Researcher: The target is lipoprotein BUG3 from Streptococcus, possibly a single domain of it.
Target sequence: MVTPSTTKEDKEATKQKQITYLKEHEQEIVDFVKSKNSKIASIQVNWSDIRWGEAGNGTPQGGGEIIELYGGFNHIENSGWNVTIEIVNEMPDLKTMMLSNGFGVGGEVFE
Starting 72-residue minibinder: DREYREFLRYLRRAKRNPSSKTIRRLLRFLYNNERVLRRFRREFPREAEIMQGMSYGEKVAYLYRIIRRELQ

The predicted pose of the binder on its target:
Amino acid sequence: MVTPSTTKEDKEATKQKQITYLKEHEQEIVDFVKSKNSKIASIQVNWSDIRWGEAGNGTPQGGGEIIELYGGFNHIENSGWNVTIEIVNEMPDLKTMMLSNGFGVGGEVFE
Amino acid sequence: DREYREFLRYLRRAKRNPSSKTIRRLLRFLYNNERVLRRFRREFPREAEIMQGMSYGEKVAYLYRIIRRELQ
Repeated sequence: MVTPSTTKEDKEATKQKQITYLKEHEQEIVDFVKSKNSKIASIQVNWSDIRWGEAGNGTPQGGGEIIELYGGFNHIENSGWNVTIEIVNEMPDLKTMMLSNGFGVGGEVFE
Repeated sequence: DREYREFLRYLRRAKRNPSSKTIRRLLRFLYNNERVLRRFRREFPREAEIMQGMSYGEKVAYLYRIIRRELQ
């Protein structure tokens, strides 16, 4: 009786809601990332590079869903940062935000 | 010092009850505290370098494996 065809459309709608939420809270994300290194004067979020994933792959409890955001800083070419945000009740939980790889330029640690 | 002692408390919690939840909390504290992360890189340079190239999920699984080995 129940058809599974609506599940794909529901997932895409959910992802769009998650993106919209993150964009609406861009300033909070920017402030968080800037606070992690005093040499960071500006943050550029790359909204074309949003990645969904899973936490805890390979653990007995498994992991939840996560979202990763990427970008640059100080308008430096090849600069990079990324944050991981856990998804709780289908929405990003900004209290879980983690600066997952620090700051880099050209693959080298920026401090 | 205070932040690193707090990191060690998170580590003890993860060792006592290794789970995705305790490992994620440990990782979050580690990576969100610059002084702690710098000290971690100095004291555990091999582990820090290995983790640097990992995704979030890979970091969680890696730490889970290390903590479960019970080498100390």
Where does the binder sit?

Modeller: Mainly its helices 2 and 5 lie against the target's strands and neighbouring loops, around I66, E86 and M98. All structures and binding effects here are computed estimates that experiments would have to confirm.

Researcher: Binder G57, in helix 5, only grazes target residues E54 to N57. What does G57W do?

Modeller: The modelled interaction gets stronger, and this variant becomes the incumbent. The tryptophan lies against target E54, A55, T59, G63, G64 and I66. Its broad ring probably covers surface that glycine leaves bare.

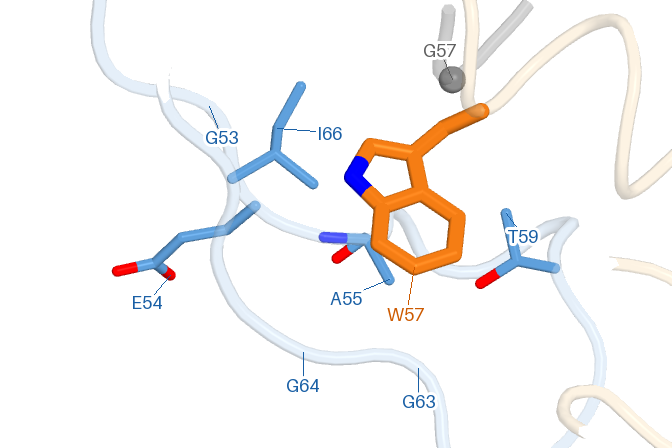
G57W, with the old residue gray, the new one orange, and target residues including E54, A55 and I66 blue. In every panel, a dashed line is a polar contact in that particular model; the text goes by what most predictions agree on, which may be fewer bonds.

Researcher: Next are L27S, E34D, R41S and A61R. Binder L27 touches target M98, E34 brushes K36, R41 has no stable partner, and A61 meets T59.

Modeller: The modelled interaction is far weaker, with no reliable placement. Losing leucine's hydrophobic contact or crowding position 61 could contribute, but neither is isolated.

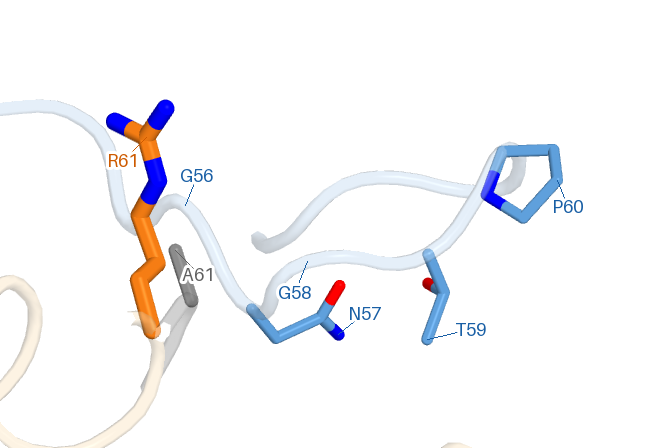
A61R beside target G58, T59 and P60.

Researcher: What about Y31D, Y56Q and A61L? Binder Y31 rests on target M98 and A61 on T59, while Y56 contacts I66, T84 and M98 and hydrogen-bonds to E86.

Modeller: No convincing complex emerges, and the modelled interaction weakens sharply. Removing both aromatic rings plausibly costs packing, though the leucine may matter too.

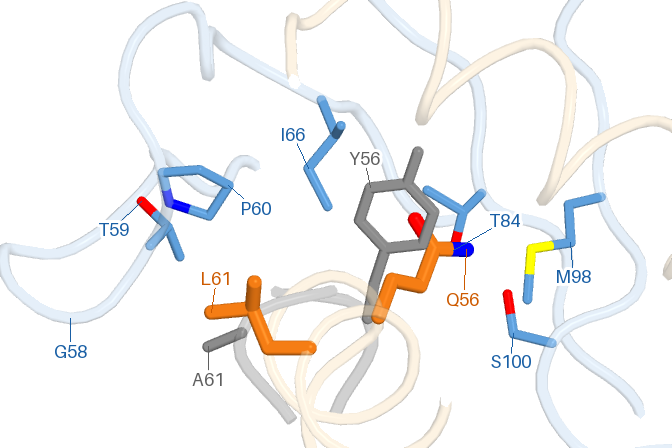
Y56Q and A61L overlaid on the earlier pose, near target T59, I66, T84 and M98.

Researcher: Take L27M, R28E, M54E and Y64F. Binder L27 touches target M98, R28 meets T96 and forms a salt bridge with E86, M54 skims N101, and Y64 contacts P60.

Modeller: Together they make the modelled interaction much weaker and leave the pose uncertain. Glutamate at 28 might repel target E86, but blame cannot be assigned.

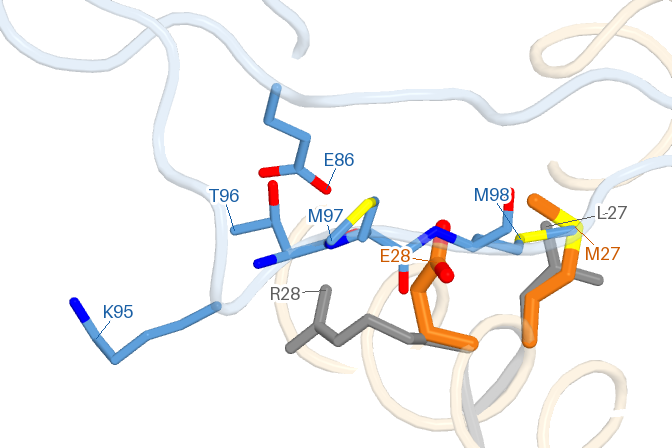
R28E and L27M overlaid on the earlier pose, near target E86, T96 and M98.

Researcher: Binder N32, in helix 2, touches target F32 and hydrogen-bonds with K36 and the backbone of M97 and L99. How does N32E fare?

Modeller: The modelled interaction is essentially unchanged, so the incumbent stays. Glutamate keeps the bond to target L99 and forms a salt bridge with K36, while binder R28 loses its bridge to E86. Gains and losses may cancel.

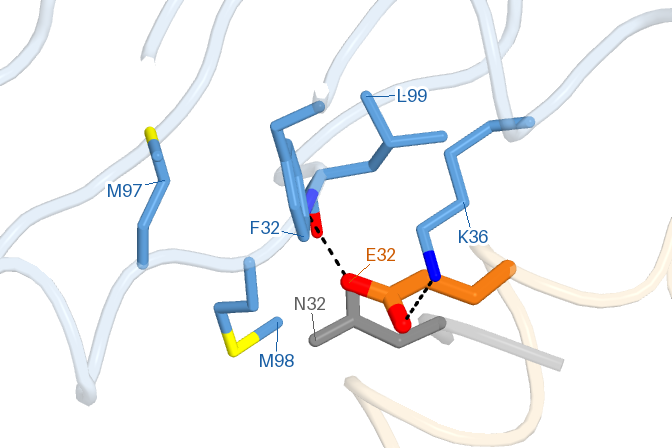
N32E among target F32, K36, M97 and L99.

Researcher: Now E34R, E49R and V60E. Binder E34 brushes target K36, E49 has no lasting contact, and V60 rests on P60.

Modeller: The modelled interaction becomes far stronger, and all three are carried forward. The pose shifts: binder E60 hydrogen-bonds to the backbone of target G56, and binder R24 to T84. The new R34 only grazes target K36, N37 and E111, and R49 finds no steady partner. Added positive charge may suit this acidic target, but no substitution can be credited alone.

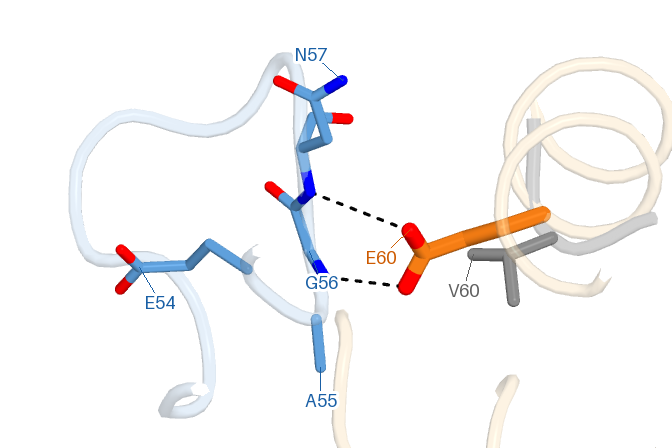
V60E near target A55, G56 and N57, with the old binder overlaid on the new pose.

Researcher: And R25E, R28V, R41V and I67V? Binder R28 lies on target M98, and R41 touches V109 and pairs with E111. R25 and I67 make no consistent contact.

Modeller: This set strengthens the modelled interaction and becomes the incumbent. Binder V28 and V41 keep the contacts with target M98 and V109, while E25 and V67 remain unengaged. Binder Q52 gains packing against target G102 and G107. Compact valines may let the surfaces settle together, although their share is unknown.

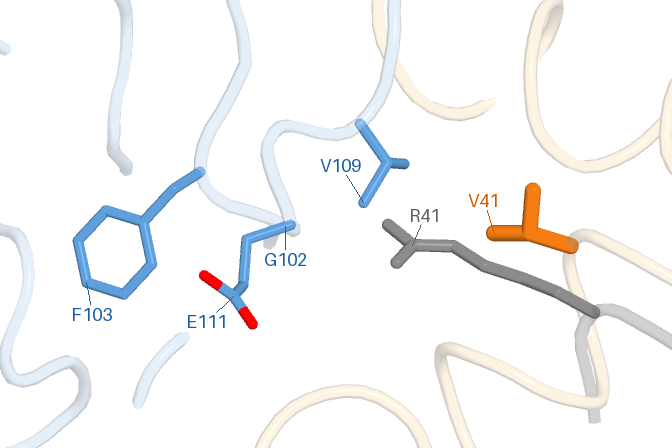
R41V near target F103, V109 and E111.

Researcher: Binder K21, in helix 2, lies against the target loop at N57 and G58. What happens with K21T?

Modeller: The modelled interaction holds about level, and lysine stays. Threonine only skims target G56, suggesting that the lysine's loop contacts contribute little.

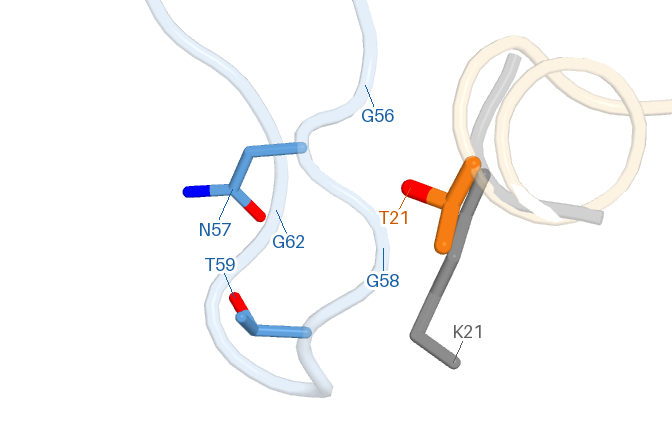
K21T beside target G56, N57 and G58.

Researcher: Binder Y31, in the same helix, now covers target L99 through G102. What about Y31R?

Modeller: That substitution alone greatly weakens the modelled interaction, leaving no dependable pose. A flat ring probably fits this loop in a way that a flexible, charged chain cannot.

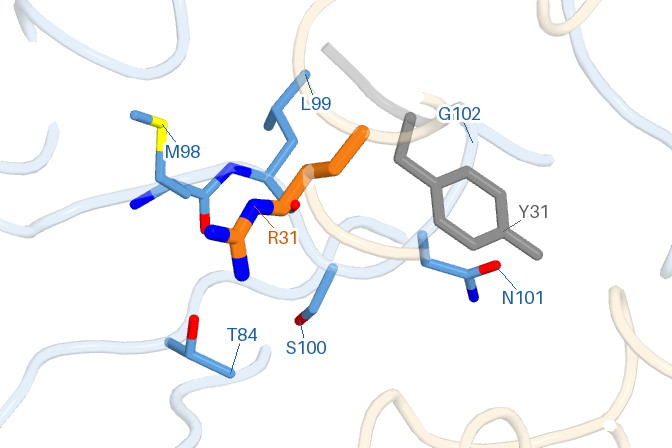
Y31R overlaid on the earlier pose, beside target L99, S100, N101 and G102.

Researcher: Binder Q52, in helix 4, hydrogen-bonds through its backbone to target N101, bonds to the G102 backbone, and touches G102, G107 and V109. And Q52D?

Modeller: The modelled interaction gets weaker. Aspartate retains only a hydrogen bond to target N101, and binder V41 loses contact with V109. Shorter and lacking an amide donor, aspartate probably cannot span the loop as glutamine does.

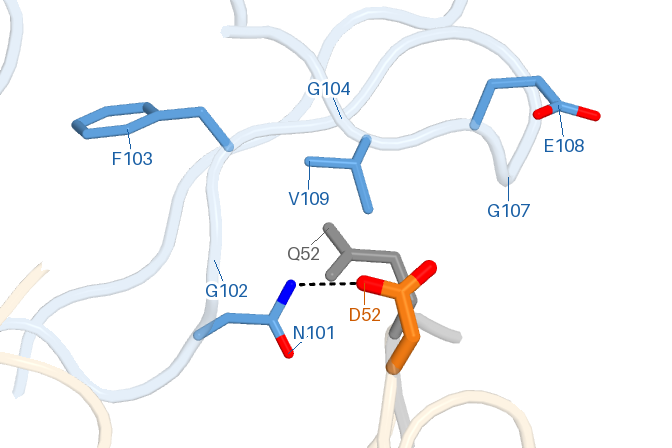
Q52D near target N101, G102, G107 and V109.

Researcher: Binder N32 now sits against target M98 and L99, hydrogen-bonding to the L99 backbone. What does N32M do?

Modeller: It leaves the modelled interaction far weaker and the placement unresolved. Asparagine and, in the earlier design, glutamate both make that backbone bond, so methionine may lack a needed polar group.

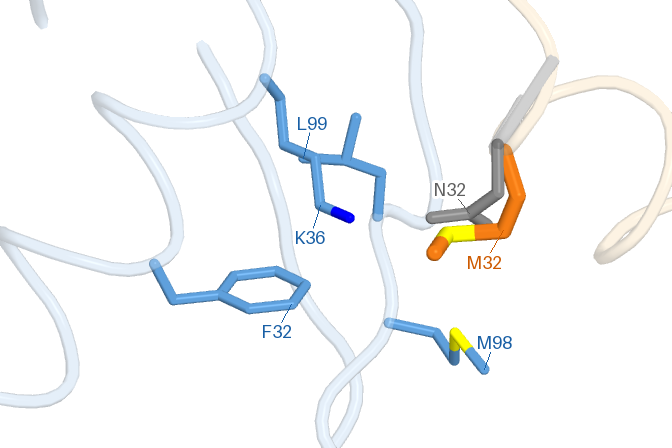
N32M overlaid on the earlier pose, near target K36, M98 and L99.

Researcher: Consider K21P, R49A, Y56F and W57D. Binder K21 touches target N57 and G58, and R49 grazes G107 and E108. Y56 contacts I66, T84 and E68. W57 covers R51 to G53, I66 and E68, and bonds to the E54 backbone.

Modeller: A much weaker modelled interaction results. Binder F56 still meets target T84 and E68, and P21 meets N57, but A49 is unengaged and D57 hardly reaches G53 and E54. Losing the tryptophan's packing is a likely cause, though proline could also disturb helix 2.

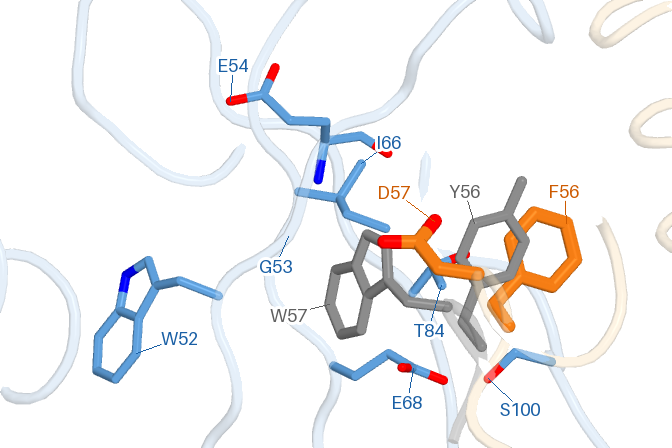
Y56F and W57D near target G53, E54, I66, E68 and T84.

Researcher: How about K21L, R24A, R34S and Q52K? Binder K21 and Q52 hold their loop contacts. R24 touches target A55, hydrogen-bonds to T84 and forms a salt bridge with E86, while R34 pairs with E111.

Modeller: The modelled interaction weakens drastically, with no trustworthy pose. Removing the salt bridges and the glutamine's amide together may be too costly.

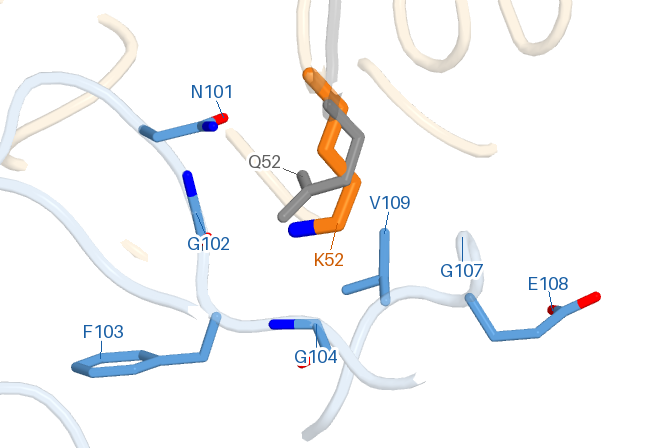
Q52K near target N101, G102, G107 and V109.

Researcher: Then R24H, Y31E and R49N? Binder R24 holds target T84 and E86, Y31 covers L99 through G102, and R49 skims G107 and E108.

Modeller: Here the binder has no clear placement, and the modelled interaction is much weaker. That fits a need for the ring at 31, as Y31R suggests, though the other substitutions may contribute.

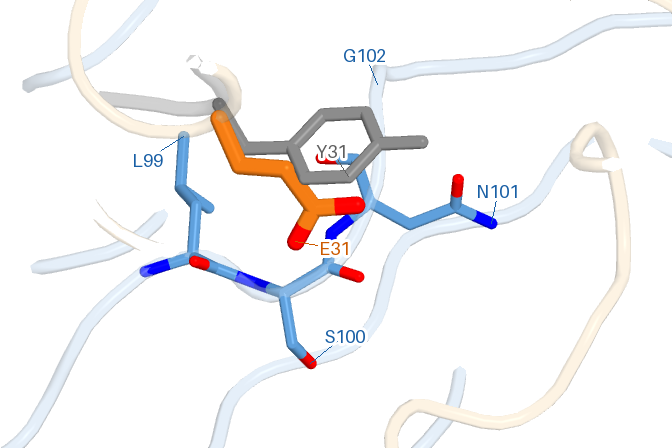
Y31E overlaid on the earlier pose, beside target L99 through G102.

Researcher: Next come S20A, K21R, R34P and W57G. Binder S20 brushes target A55 and G56, K21 meets N57 and G58, R34 pairs with E111, and W57 lies across the strands.

Modeller: The modelled interaction becomes far weaker. Binder A20, P34 and G57 make only glancing contacts, and R21 no stable one. The missing ring and salt bridge probably hurt, and proline may distort helix 3.

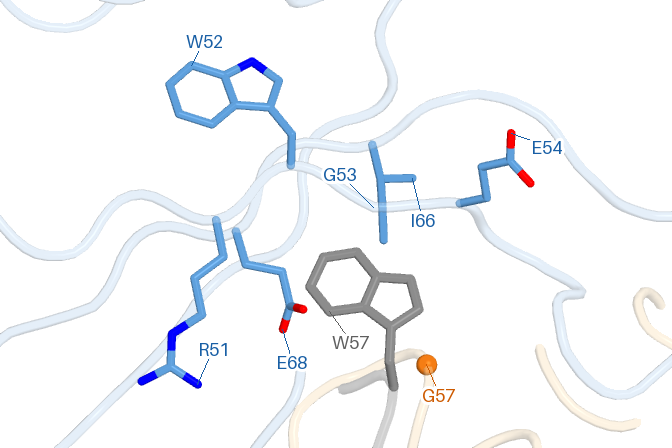
W57G against target R51 through E54, I66 and E68.

Researcher: What about R24A, R34M and W57G? Binder R24 and R34 pair with target E86 and E111, and W57 covers the strands around G53 and I66.

Modeller: The modelled interaction weakens, though less severely. Binder A24 meets target G56 and G58, M34 meets N37, and G57 just grazes E54. New contacts from binder K21, E25 and V28 to the target's N57 to T59 loop may partly offset the losses.

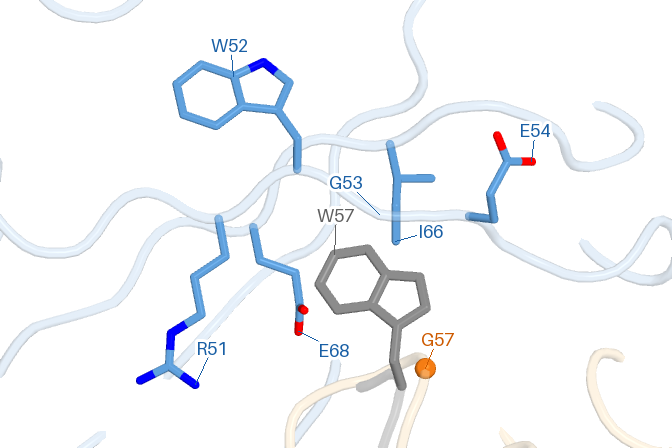
W57G near target W52, G53, E54 and I66.

Researcher: Which design comes out best?

Modeller: The incumbent carrying R25E, R28V, E34R, R41V, E49R, G57W, V60E and I67V. Its predicted interface is confident, and its modelled interaction is far stronger than the starting design's.
Final sequence: DREYREFLRYLRRAKRNPSSKTIRELLVFLYNNRRVLRRFVREFPREARIMQGMSYWEKEAYLYRIVRRELQ

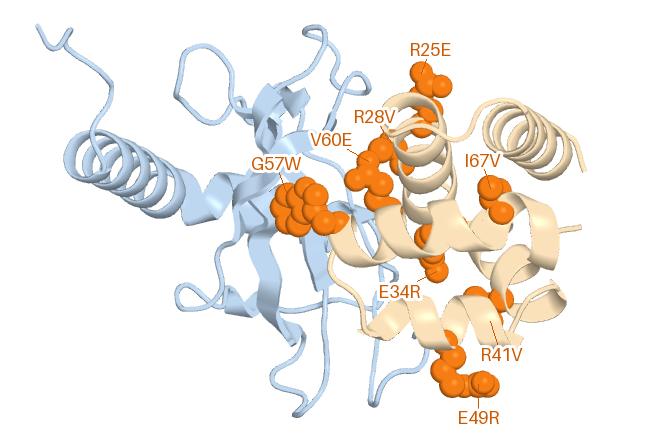
The final complex, with the target pale blue, the binder pale orange, and side chains changed from the start as orange spheres.

Researcher: What does this target want from a binder?

Modeller: The predictions favor a large aromatic at binder position 57, over the target's strands, and tyrosine at 31, against its L99 to G102 loop. They favor a polar group at 32 that bonds to the target's L99 backbone, and glutamine at 52 reaching G102. Single substitutions support each of these.

With less direct evidence, they favor binder arginines at 24 and 34 facing target E86 and E111, an aromatic at 56, and valines at 28 and 41 against target M98 and V109. Binder position 21 tolerates threonine. Avoid charge at 31, methionine at 32, aspartate at 52 and a small residue at 57, and be wary of prolines within the helices.